Design review of a minibinder against an ACT domain-containing protein from Candidatus Glassbacteria

Target sequence, possibly one domain of the full protein: MAEYLVLSGIGPDKPGIARAISGEAYKAGCSIEDSRMAVLGGEFAILVLIGGERQAVELFAGKLKQLESETGLTLSMRYTKARPEFKVEKGVPYHLVVVGMDRTGIVFQVTELLSRHGINIGSLETEASHAPVTGTPMFRMTIAMEVPAEVPLRKVREGLAGLCDQLNMDFFLEARG

Starting binder sequence: SEEEEALRRMKEAARGLLRRYYGRFSPVQKRIADKAFRAISRARTIDEVARILIKAIELIKAQ

Here is the predicted structure of the unmutated complex.
């Protein structure tokens, strides 16, 4: 039966961190099921899902102190029965559509507002057209995004409403199934 | 208690990383970091802390 271990690491970035972690996983007979990492200046953060037979995962877990010494990171491990989802940060997929005539600044201001709430944009598409009856120039922006569970959606809606009022635009924000 | 200690250590490491660069952040980046500080405080597992931090770094760098 497969066992899973989440390895989390934070600290100074230096060459060989990924090699050290993957090498010990390989030696133990584990696989790296998923990973995510980021660098900021001289700092490094990593999240790794380790999987394998119980004995293999236990051998890898026993290397925690060695890996801390070799990598210089603060490392911690947590056993898990279920495969954690690294790509979805417990966010709900949403679709935001903004429509109106004035396109000046709306892309920047909407994306800035979403960024302030910690919302990452998956895709952004814009489309220019003309209203069928009046011929009025129209602007449409569609954003696919994932809203983390900790984000108060009501606050996001209020911000969008205020922004769109200022720019004389309409918006629709709905969950995607 | 060892699990609580590991969570505490990871929170301190994550906050330390952000705090070290905070003075150099733009106003937008500071807002991202501020939200990350609050999310880290509420986190209940070490992998949540790492996930929050990685996402914050990604957003900060995208600015």
């Amino acid at each position: 039966m497969a066992e899973y271990l989440v390895l989390s690491g934070i600290g100074p970035d230096k060459p060989g961190i990924a090699r050290a972690i993957s090498g010990e996983a390989y030696k133990a007979g584990c696989s790296i099921e998923d990973s995510r990492m980021a660098v900021l200046g001289g700092e490094f953060a990593i999240l790794v899902l380790i999987g394998g037979e119980r004995q293999a995962v236990e051998l890898f877990a026993g290397k925690l102190k060695q890996l801390e010494s070799e990598t210089g990171l603060t490392l911690s491990m947590r056993y898990t029965k279920a495969r954690p989802e690294f790509k979805v940060e417990k966010g709900v997929p949403y679709h935001l559509v903004v429509v109106g005539m004035d396109r000046t600044g709306i892309v920047f201001q909407v994306t800035e507002l979403l960024s302030r709430h910690g919302i990452n944009i998956g895709s952004l598409e814009t489309e220019a057209s003309h209203a069928p009856v009046t011929g009025t120039p129209m602007f449409r922006m569609t954003i696919a995004m994932e809203v983390p569970a900790e984000v108060p959606l009501r606050k996001v809606r209020e911000g969008l409403a205020g922004l769109c009022d200022q720019l004389n635009m309409d918006f629709f924000l709905e969950a995607r199934g | 208690s060892e699990e609580e200690e590991a969570l505490r250590r990871m929170k301190e490491a994550a906050r330390g990383l952000l705090r070290r660069y905070y003075g150099r952040f733009s106003p937008v980046q500071k807002r991202i970091a501020d939200k990350a500080f609050r999310a880290i405080s509420r986190a209940r597992t070490i992998d949540e802390v790492a996930r929050i931090l990685i996402k914050a770094i990604e957003l900060i760098k995208a600015q």

All structures and binding effects described here are computed predictions, and none has been measured.

The first mutant is Leu59Asp, in the binder's third helix, where the leucine rests against the target's Gly118. Under this variant, interaction with the target is predicted to be essentially unaffected. The aspartate finds no lasting partner, which suggests that the leucine's contact is worth little. The starting design remains the template.

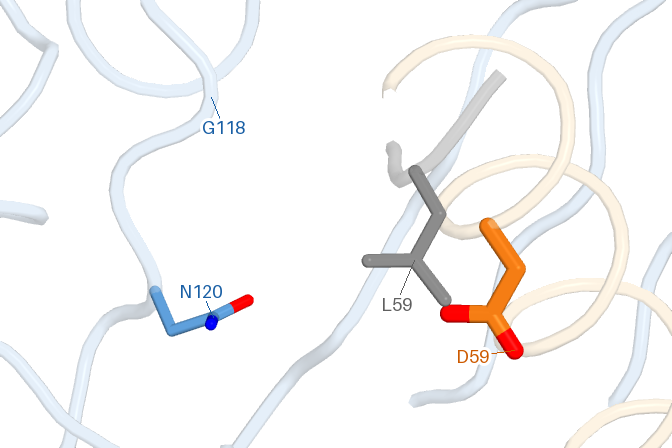
Leu59Asp near the target's Gly118 and Asn120, with the old side chain in gray, the new one in orange and target residues in blue. Only one of the repeated predictions is pictured each time, with dashes for its possible hydrogen bonds; the text counts only contacts that most of the models share.

Leu59Trp replaces the same leucine, next to the target's Gly118, with a large aromatic residue. The prediction: no real change in binding. The tryptophan lies against the target's Thr111 instead. Since a small acid and a bulky ring fare alike, position 59 probably contributes little, and the leucine stays.

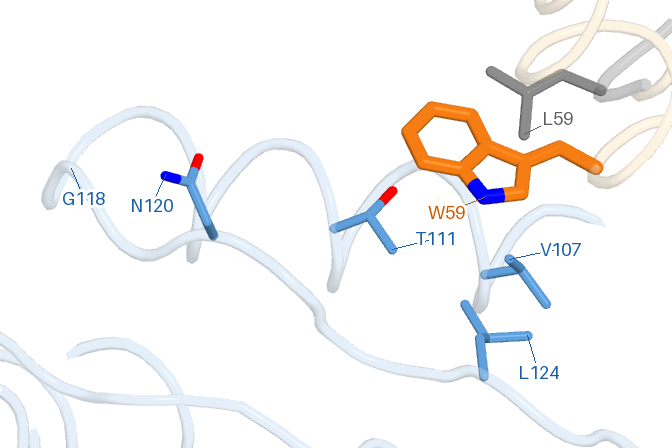
Leu59Trp with the target's Val107, Thr111, Gly118, Asn120 and Leu124.

Ala13His moves to the binder's first helix, where the alanine sits against the target's Ile10 and Thr74. What this mutation does, basically, is reduce predicted binding. The mutant has no reliable placement on the target, so its contacts are unknown. An imidazole ring may simply need more room than the methyl group leaves, and the template is unchanged.

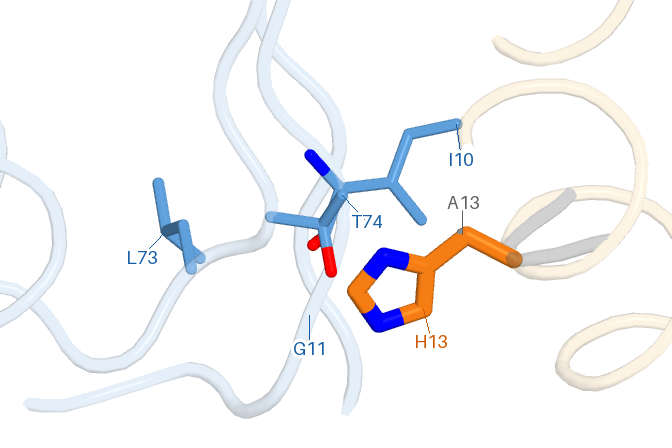
Ala13His laid onto the template's pose, with the target's Ile10, Gly11, Leu73 and Thr74.

Lys61Asp alters a residue near the end of the binder's third helix that hydrogen-bonds to the backbone of the target's Val39. With this mutation, the interaction is predicted to be disfavoured, and the way the mutant docks is uncertain. Lysine can reach out and donate a hydrogen bond to a backbone carbonyl, whereas aspartate is short and normally only accepts one. That is a plausible cause, and Lys61 is kept.

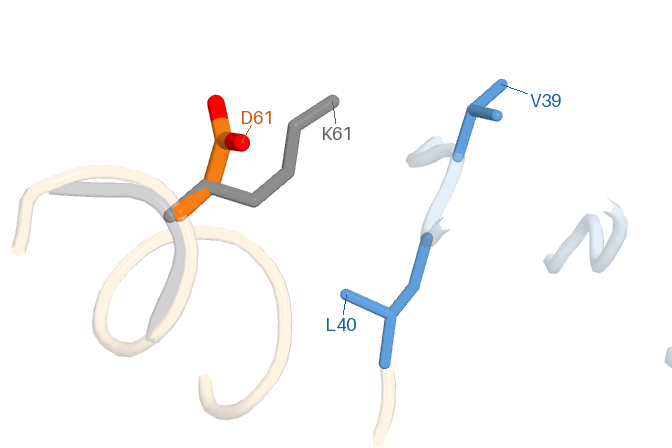
Lys61Asp laid onto the template's pose, beside the target's Val39 and Leu40.

Ile54Phe enlarges a third-helix residue that nestles among the target's strand residues Arg36, Met37, Ala38, Ala45 and Ile46. The expected result: a much worse binder. No trustworthy complex emerges. The isoleucine is already closely surrounded, so a rigid phenyl ring probably holds the helix away from the sheet. The mutation is dropped.

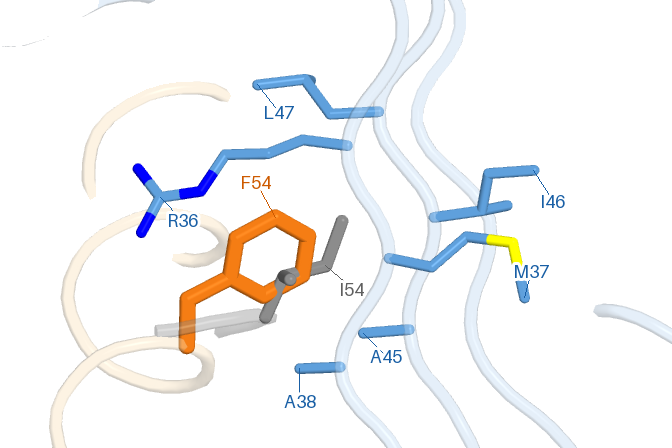
Ile54Phe among the target's Arg36, Met37, Ala38, Ala45, Ile46 and Leu47.

Ile54Val trims a carbon from the same isoleucine, in the patch around the target's Ala38 and Ala45. Its computed effect is to reduce binding sharply, again without a dependable binding mode. Valine keeps the branched, nonpolar character but may leave a gap. With both a larger and a smaller residue doing badly, this site seems to need a close match in shape, and Ile54 stays.

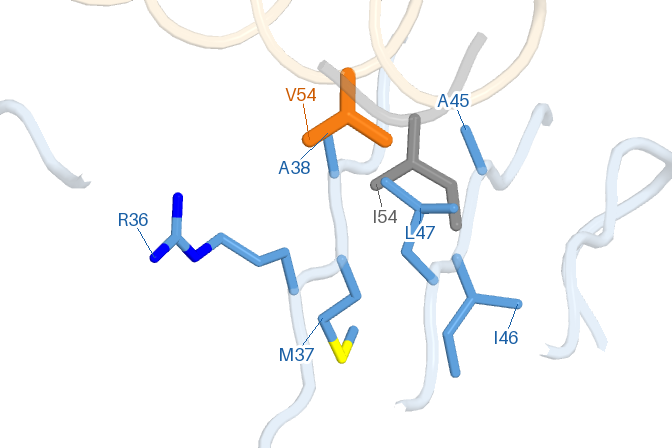
Ile54Val among the target's Arg36, Met37, Ala38, Ala45, Ile46 and Leu47.

Ile57Val makes the same trim one helical turn along, where the binder's isoleucine meets the target's Ala38 and Leu40. Under this variant, interaction with the target is predicted to be strongly disfavoured. The binder's position can no longer be assigned with confidence. The isoleucine's extra carbon is probably needed to reach a side chain as short as that of the target's Ala38, and the template keeps it.

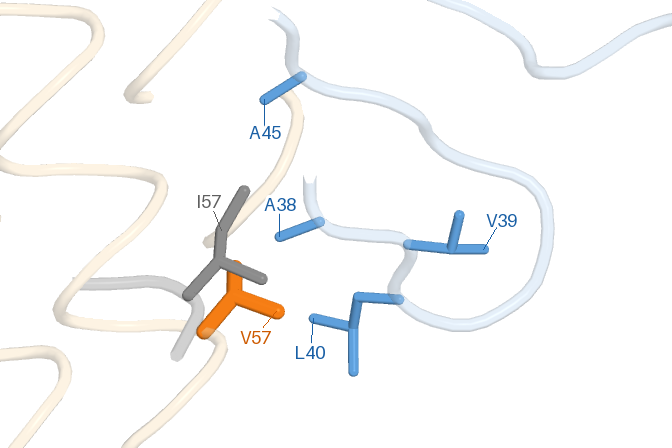
Ile57Val with the target's Ala38, Val39, Leu40 and Ala45.

Arg51Glu reverses the charge of a third-helix residue that only grazes the target's Leu47 and Glu85. In the model: a much better binder. The glutamate hydrogen-bonds to the backbone of the target's Lys87, in a loop beside the sheet. The binder's Ile46 also gains side-chain contact and a backbone hydrogen bond with the target's Ser8, while the salt bridge from the binder's Glu58 to the target's Arg36 disappears. A carboxylate can accept a bond from a backbone amide, as arginine's side chain cannot, and its charge may sit more comfortably near the target's Arg36 and Lys87. This mutant becomes the template.

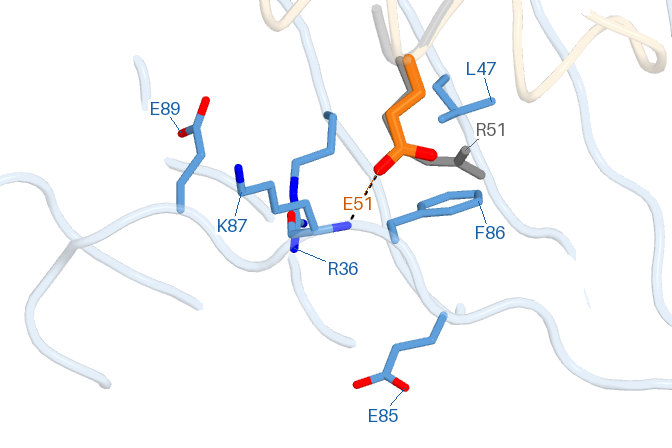
Arg51Glu with the target's Arg36, Leu47, Glu85, Phe86, Lys87 and Glu89.

Leu17Phe changes a first-helix leucine that touches the target's Leu40 and Glu43. What it does, according to the prediction, is greatly reduce binding. The ring keeps those neighbours and adds the target's Ile10 and Phe44, but the binder's Ile46 loses its packing against the target's Ser8. The added bulk may shift the binder on the sheet, so that touching more residues gives a poorer fit. Leu17 is retained.

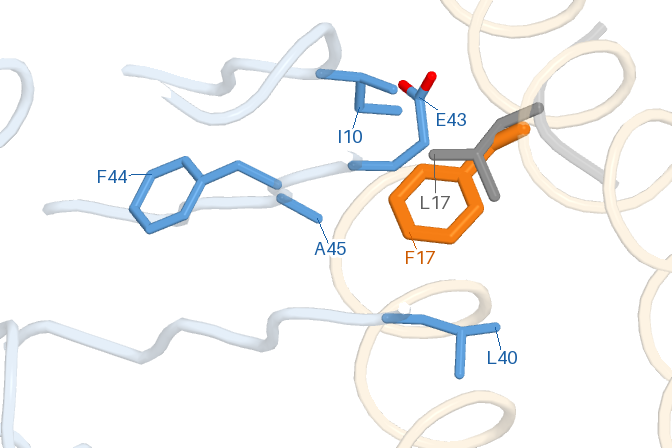
Leu17Phe with the target's Ile10, Leu40, Glu43, Phe44 and Ala45.

Glu51Lys puts a positive charge in place of the binder glutamate that bonds to the backbone of the target's Lys87. Here the modelled interaction is disfavoured. The lysine merely brushes the target's Leu47 and its loop from Glu85 to Lys87. The binder's Ile46 lets go of the target's Ser8, and the binder's Glu58 pairs again with the target's Arg36. This resembles the arrangement with arginine and suggests that the gain came from the carboxylate, which stays in the template.

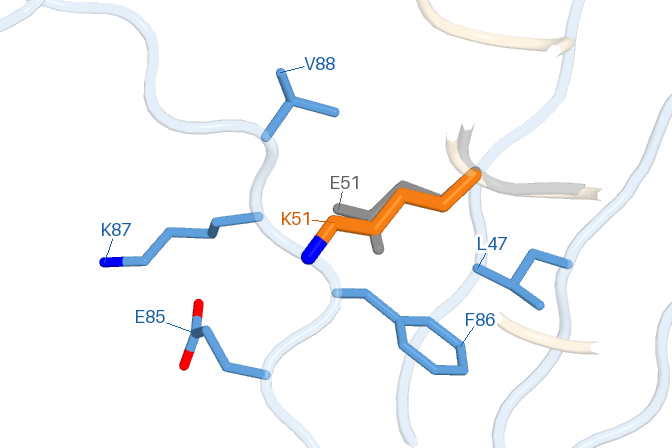
Glu51Lys with the template laid onto the mutant's pose, showing the target's Leu47 and Glu85 to Val88.

Leu17Tyr places a phenol where the binder's leucine contacts the target's Leu40 and Glu43. The prediction: a far worse binder, with no convincing docked structure. Tyrosine shares phenylalanine's bulk and adds a hydroxyl that needs a partner. The two results together suggest that a flat aromatic ring does not fit here, and the leucine remains.

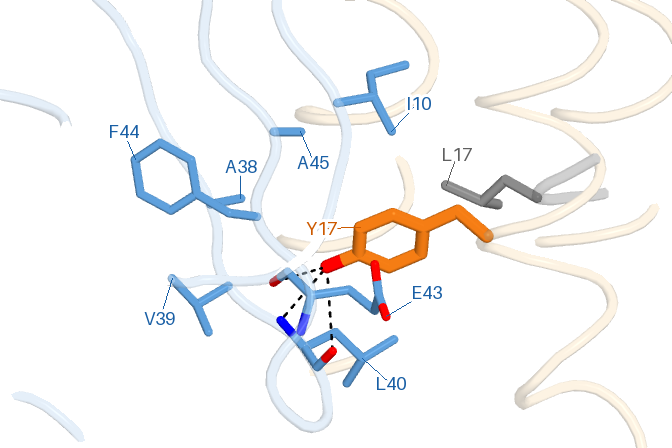
Leu17Tyr with the target's Ile10, Ala38 to Leu40 and Glu43 to Ala45.

Tyr21Phe removes the hydroxyl from a first-helix tyrosine that lies over the target's Leu40, Gly41 and Glu43 and hydrogen-bonds to the backbone of its Gly42. In essence, the mutation boosts predicted binding. The ring keeps the same neighbours on this turn between strands, and only the hydrogen bond goes. The contacts alone do not explain the gain, though the bond may not have repaid the cost of taking the hydroxyl out of water. The template now carries Tyr21Phe/Arg51Glu.

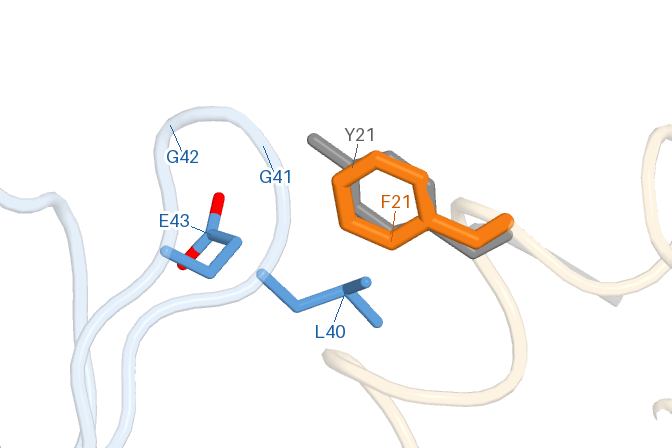
Tyr21Phe over the target's Leu40, Gly41, Gly42 and Glu43.

Glu51Ser shortens and neutralises the binder's glutamate, which in this template touches the target's Leu47 as well as bonding to the backbone of its Lys87. Under this variant, interaction with the target is expected to be disfavoured. Serine makes only glancing contact with the target's Arg36 and Leu47, and the bond to the loop is gone. Avoiding a positive charge is apparently not enough, and glutamate's reach or negative charge seems to matter too. Glu51 is kept.

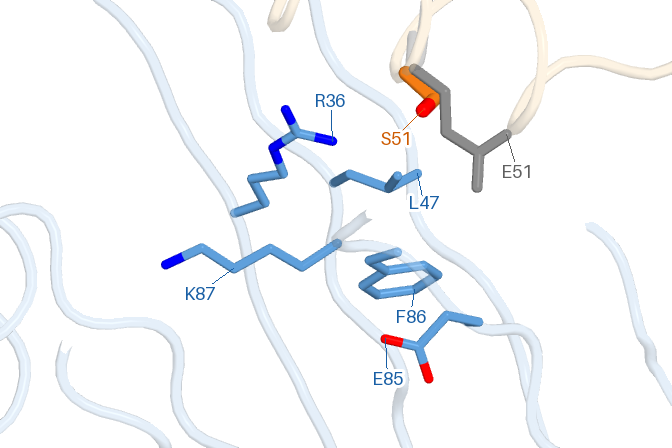
Glu51Ser with the target's Arg36, Leu47, Glu85, Phe86 and Lys87.

Thr45Tyr lies in the loop leading into the binder's third helix, where the threonine contacts the target's Arg78. The computed outcome: a worse binder. Tyrosine still meets that arginine. Elsewhere, the binder's Ile54 gains the target's Leu47 and its Glu58 regains the target's Arg36, but its Ile46 loses both packing and backbone bonding with the target's Ser8. Threonine often caps the start of a helix, so replacing it may unsettle the neighbouring Ile46. The template stands.

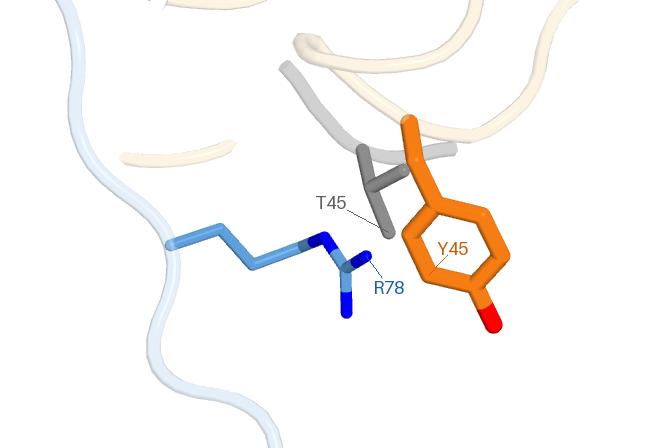
Thr45Tyr beside the target's Arg78.

Ala13Ile puts a branched hydrophobic residue where the binder's alanine faces the target's Ile10 and Thr74. What this does in the model is cut binding substantially, leaving the geometry of the complex unresolved. A nonpolar side chain should suit the target's Ile10 chemically, so size is the likelier problem, as with histidine. The mutation is not taken forward.

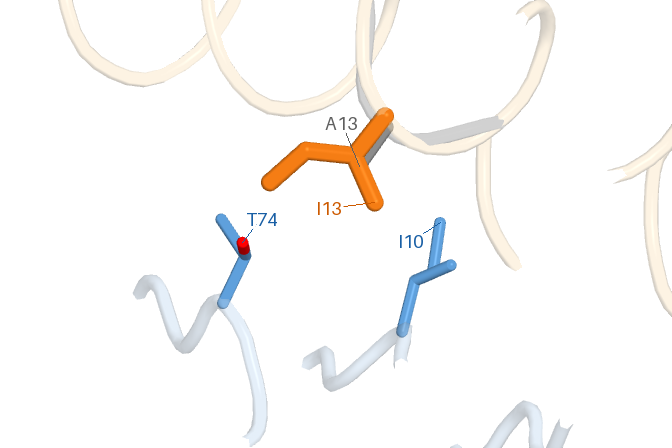
Ala13Ile laid onto the template's pose, with the target's Ile10 and Thr74.

Ala13Glu gives the same binder position, opposite the target's Ile10 and Thr74, a flexible acidic side chain. With it, the predicted interaction is strongly disfavoured. The glutamate touches both residues but gains no hydrogen bond or salt bridge. The binder's Glu51 adds contact with the target's Lys87, while its Ile46 comes away from the target's Ser8. Every replacement tried here is larger than alanine, which points to a lack of space, perhaps compounded in this case by a partly buried charge. Ala13 stays.

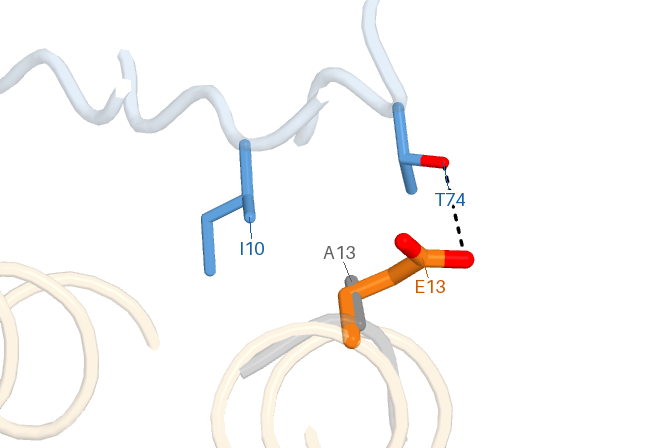
Ala13Glu with the target's Ile10 and Thr74.

Glu51Lys is next made on the template containing Phe21, where the binder's glutamate touches the target's Leu47 and bonds to the backbone of its Lys87. The prediction this time: a much worse binder. The lysine only skims the target's Arg36 and Phe86. As before, the binder's Ile46 loses the target's Ser8, and the salt bridge between the binder's Glu58 and the target's Arg36 returns, evidently without making up the loss. The preference for glutamate holds in both backgrounds, and the template is unchanged.

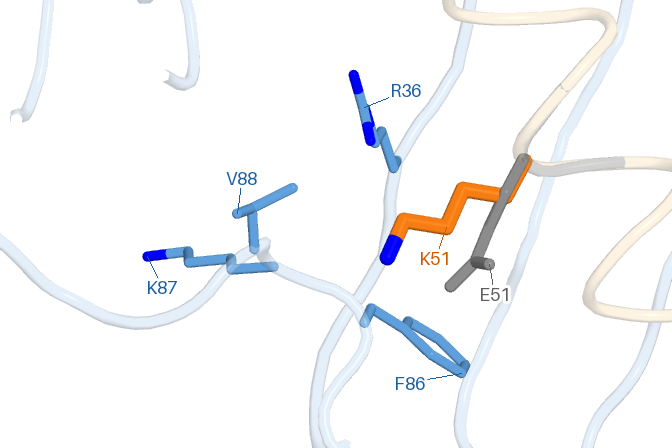
Glu51Lys with the template laid onto the mutant's pose, showing the target's Arg36, Phe86, Lys87 and Val88.

Asp47Tyr replaces an aspartate early in the binder's third helix that contacts the target's Val6 and forms a salt bridge with its Arg78. The basic effect is a large drop in predicted binding, and no credible complex is obtained. Tyrosine cannot supply the charge pair and needs far more room. Either could be responsible, and Asp47 is retained.

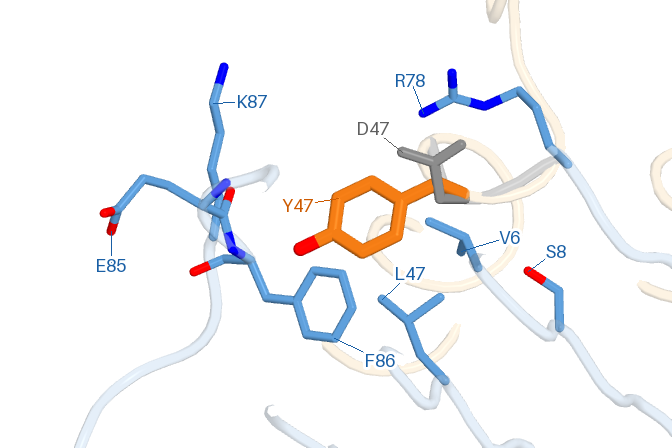
Asp47Tyr laid onto the template's pose, with target residues including Val6, Leu47 and Arg78.

Met10Gln changes a first-helix methionine that spreads over the target's Ser8, Ile10, Thr74, Leu75 and Ser76. Under this variant, interaction with the target is predicted to be favoured. Glutamine hydrogen-bonds to the side chains of the target's Ser8 and Ser76 and to the backbone of Ser8, and it also rests against Ser76. The binder's Glu51 trades contact with the target's Leu47 for its Lys87 and Val88. The binder's Ile54 loses the target's Ile46, and the binder's own Ile46 gives up its backbone bond to the target's Ser8, so that bond appears dispensable. The likely reason for the gain is that glutamine, about as long as methionine, gives polar partners to serines that were covered by a nonpolar group. The mutation is carried forward.

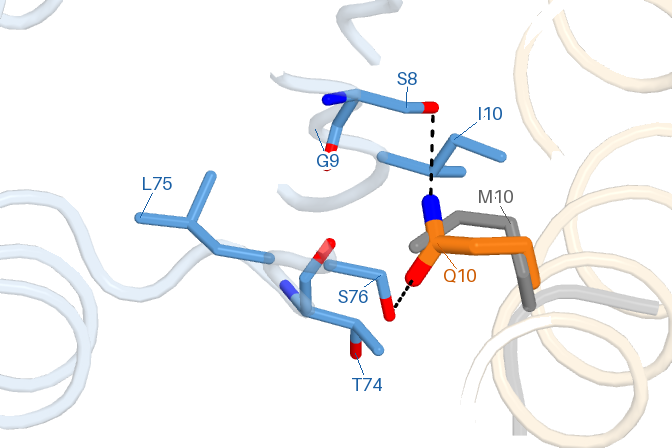
Met10Gln with the target's Ser8, Gly9, Ile10, Thr74, Leu75 and Ser76.

The best design overall is Met10Gln/Tyr21Phe/Arg51Glu, predicted to bind far better than the starting design and with a confidently modelled interface.

Final binder sequence: SEEEEALRRQKEAARGLLRRFYGRFSPVQKRIADKAFRAISRARTIDEVAEILIKAIELIKAQ

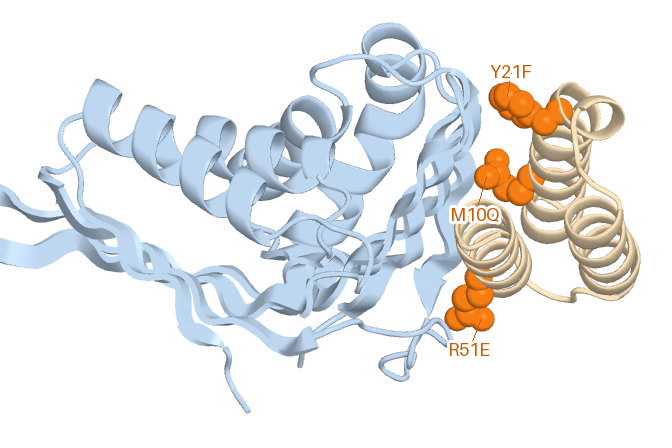
The whole final complex, with the target in pale blue, the binder in pale orange and the side chains that differ from the start as orange spheres.

The predictions favour a binder whose first and third helices fit closely against the target's sheet. The binder's Ala13, Leu17, Ile54 and Ile57 cover a largely nonpolar strip formed by the target's Ile10, Ala38, Leu40 and Ala45, and size seems critical there: alanine at 13, leucine over an aromatic at 17, and isoleucine at 54 and 57. At binder position 21, phenylalanine is preferred to tyrosine over the target's Leu40 and Gly41.

Around that core, the models favour polar side chains that reach specific partners. These are the binder's Gln10 for the target's Ser8 and Ser76, Asp47 for its Arg78, Glu51 for its Lys87 backbone and Lys61 for its Val39 backbone. The binder's Arg9 and Arg20 form salt bridges with the target's Glu68 and Glu43, and its Ile46 lies across the strands bearing the target's Ser8 and Ser76, though none of these positions is tested by mutation. Binder position 59 appears tolerant. The predictions argue against added bulk at binder positions 13, 17, 45, 47 and 54, valine at 54 or 57, a positive or short side chain at 51, and aspartate at 61.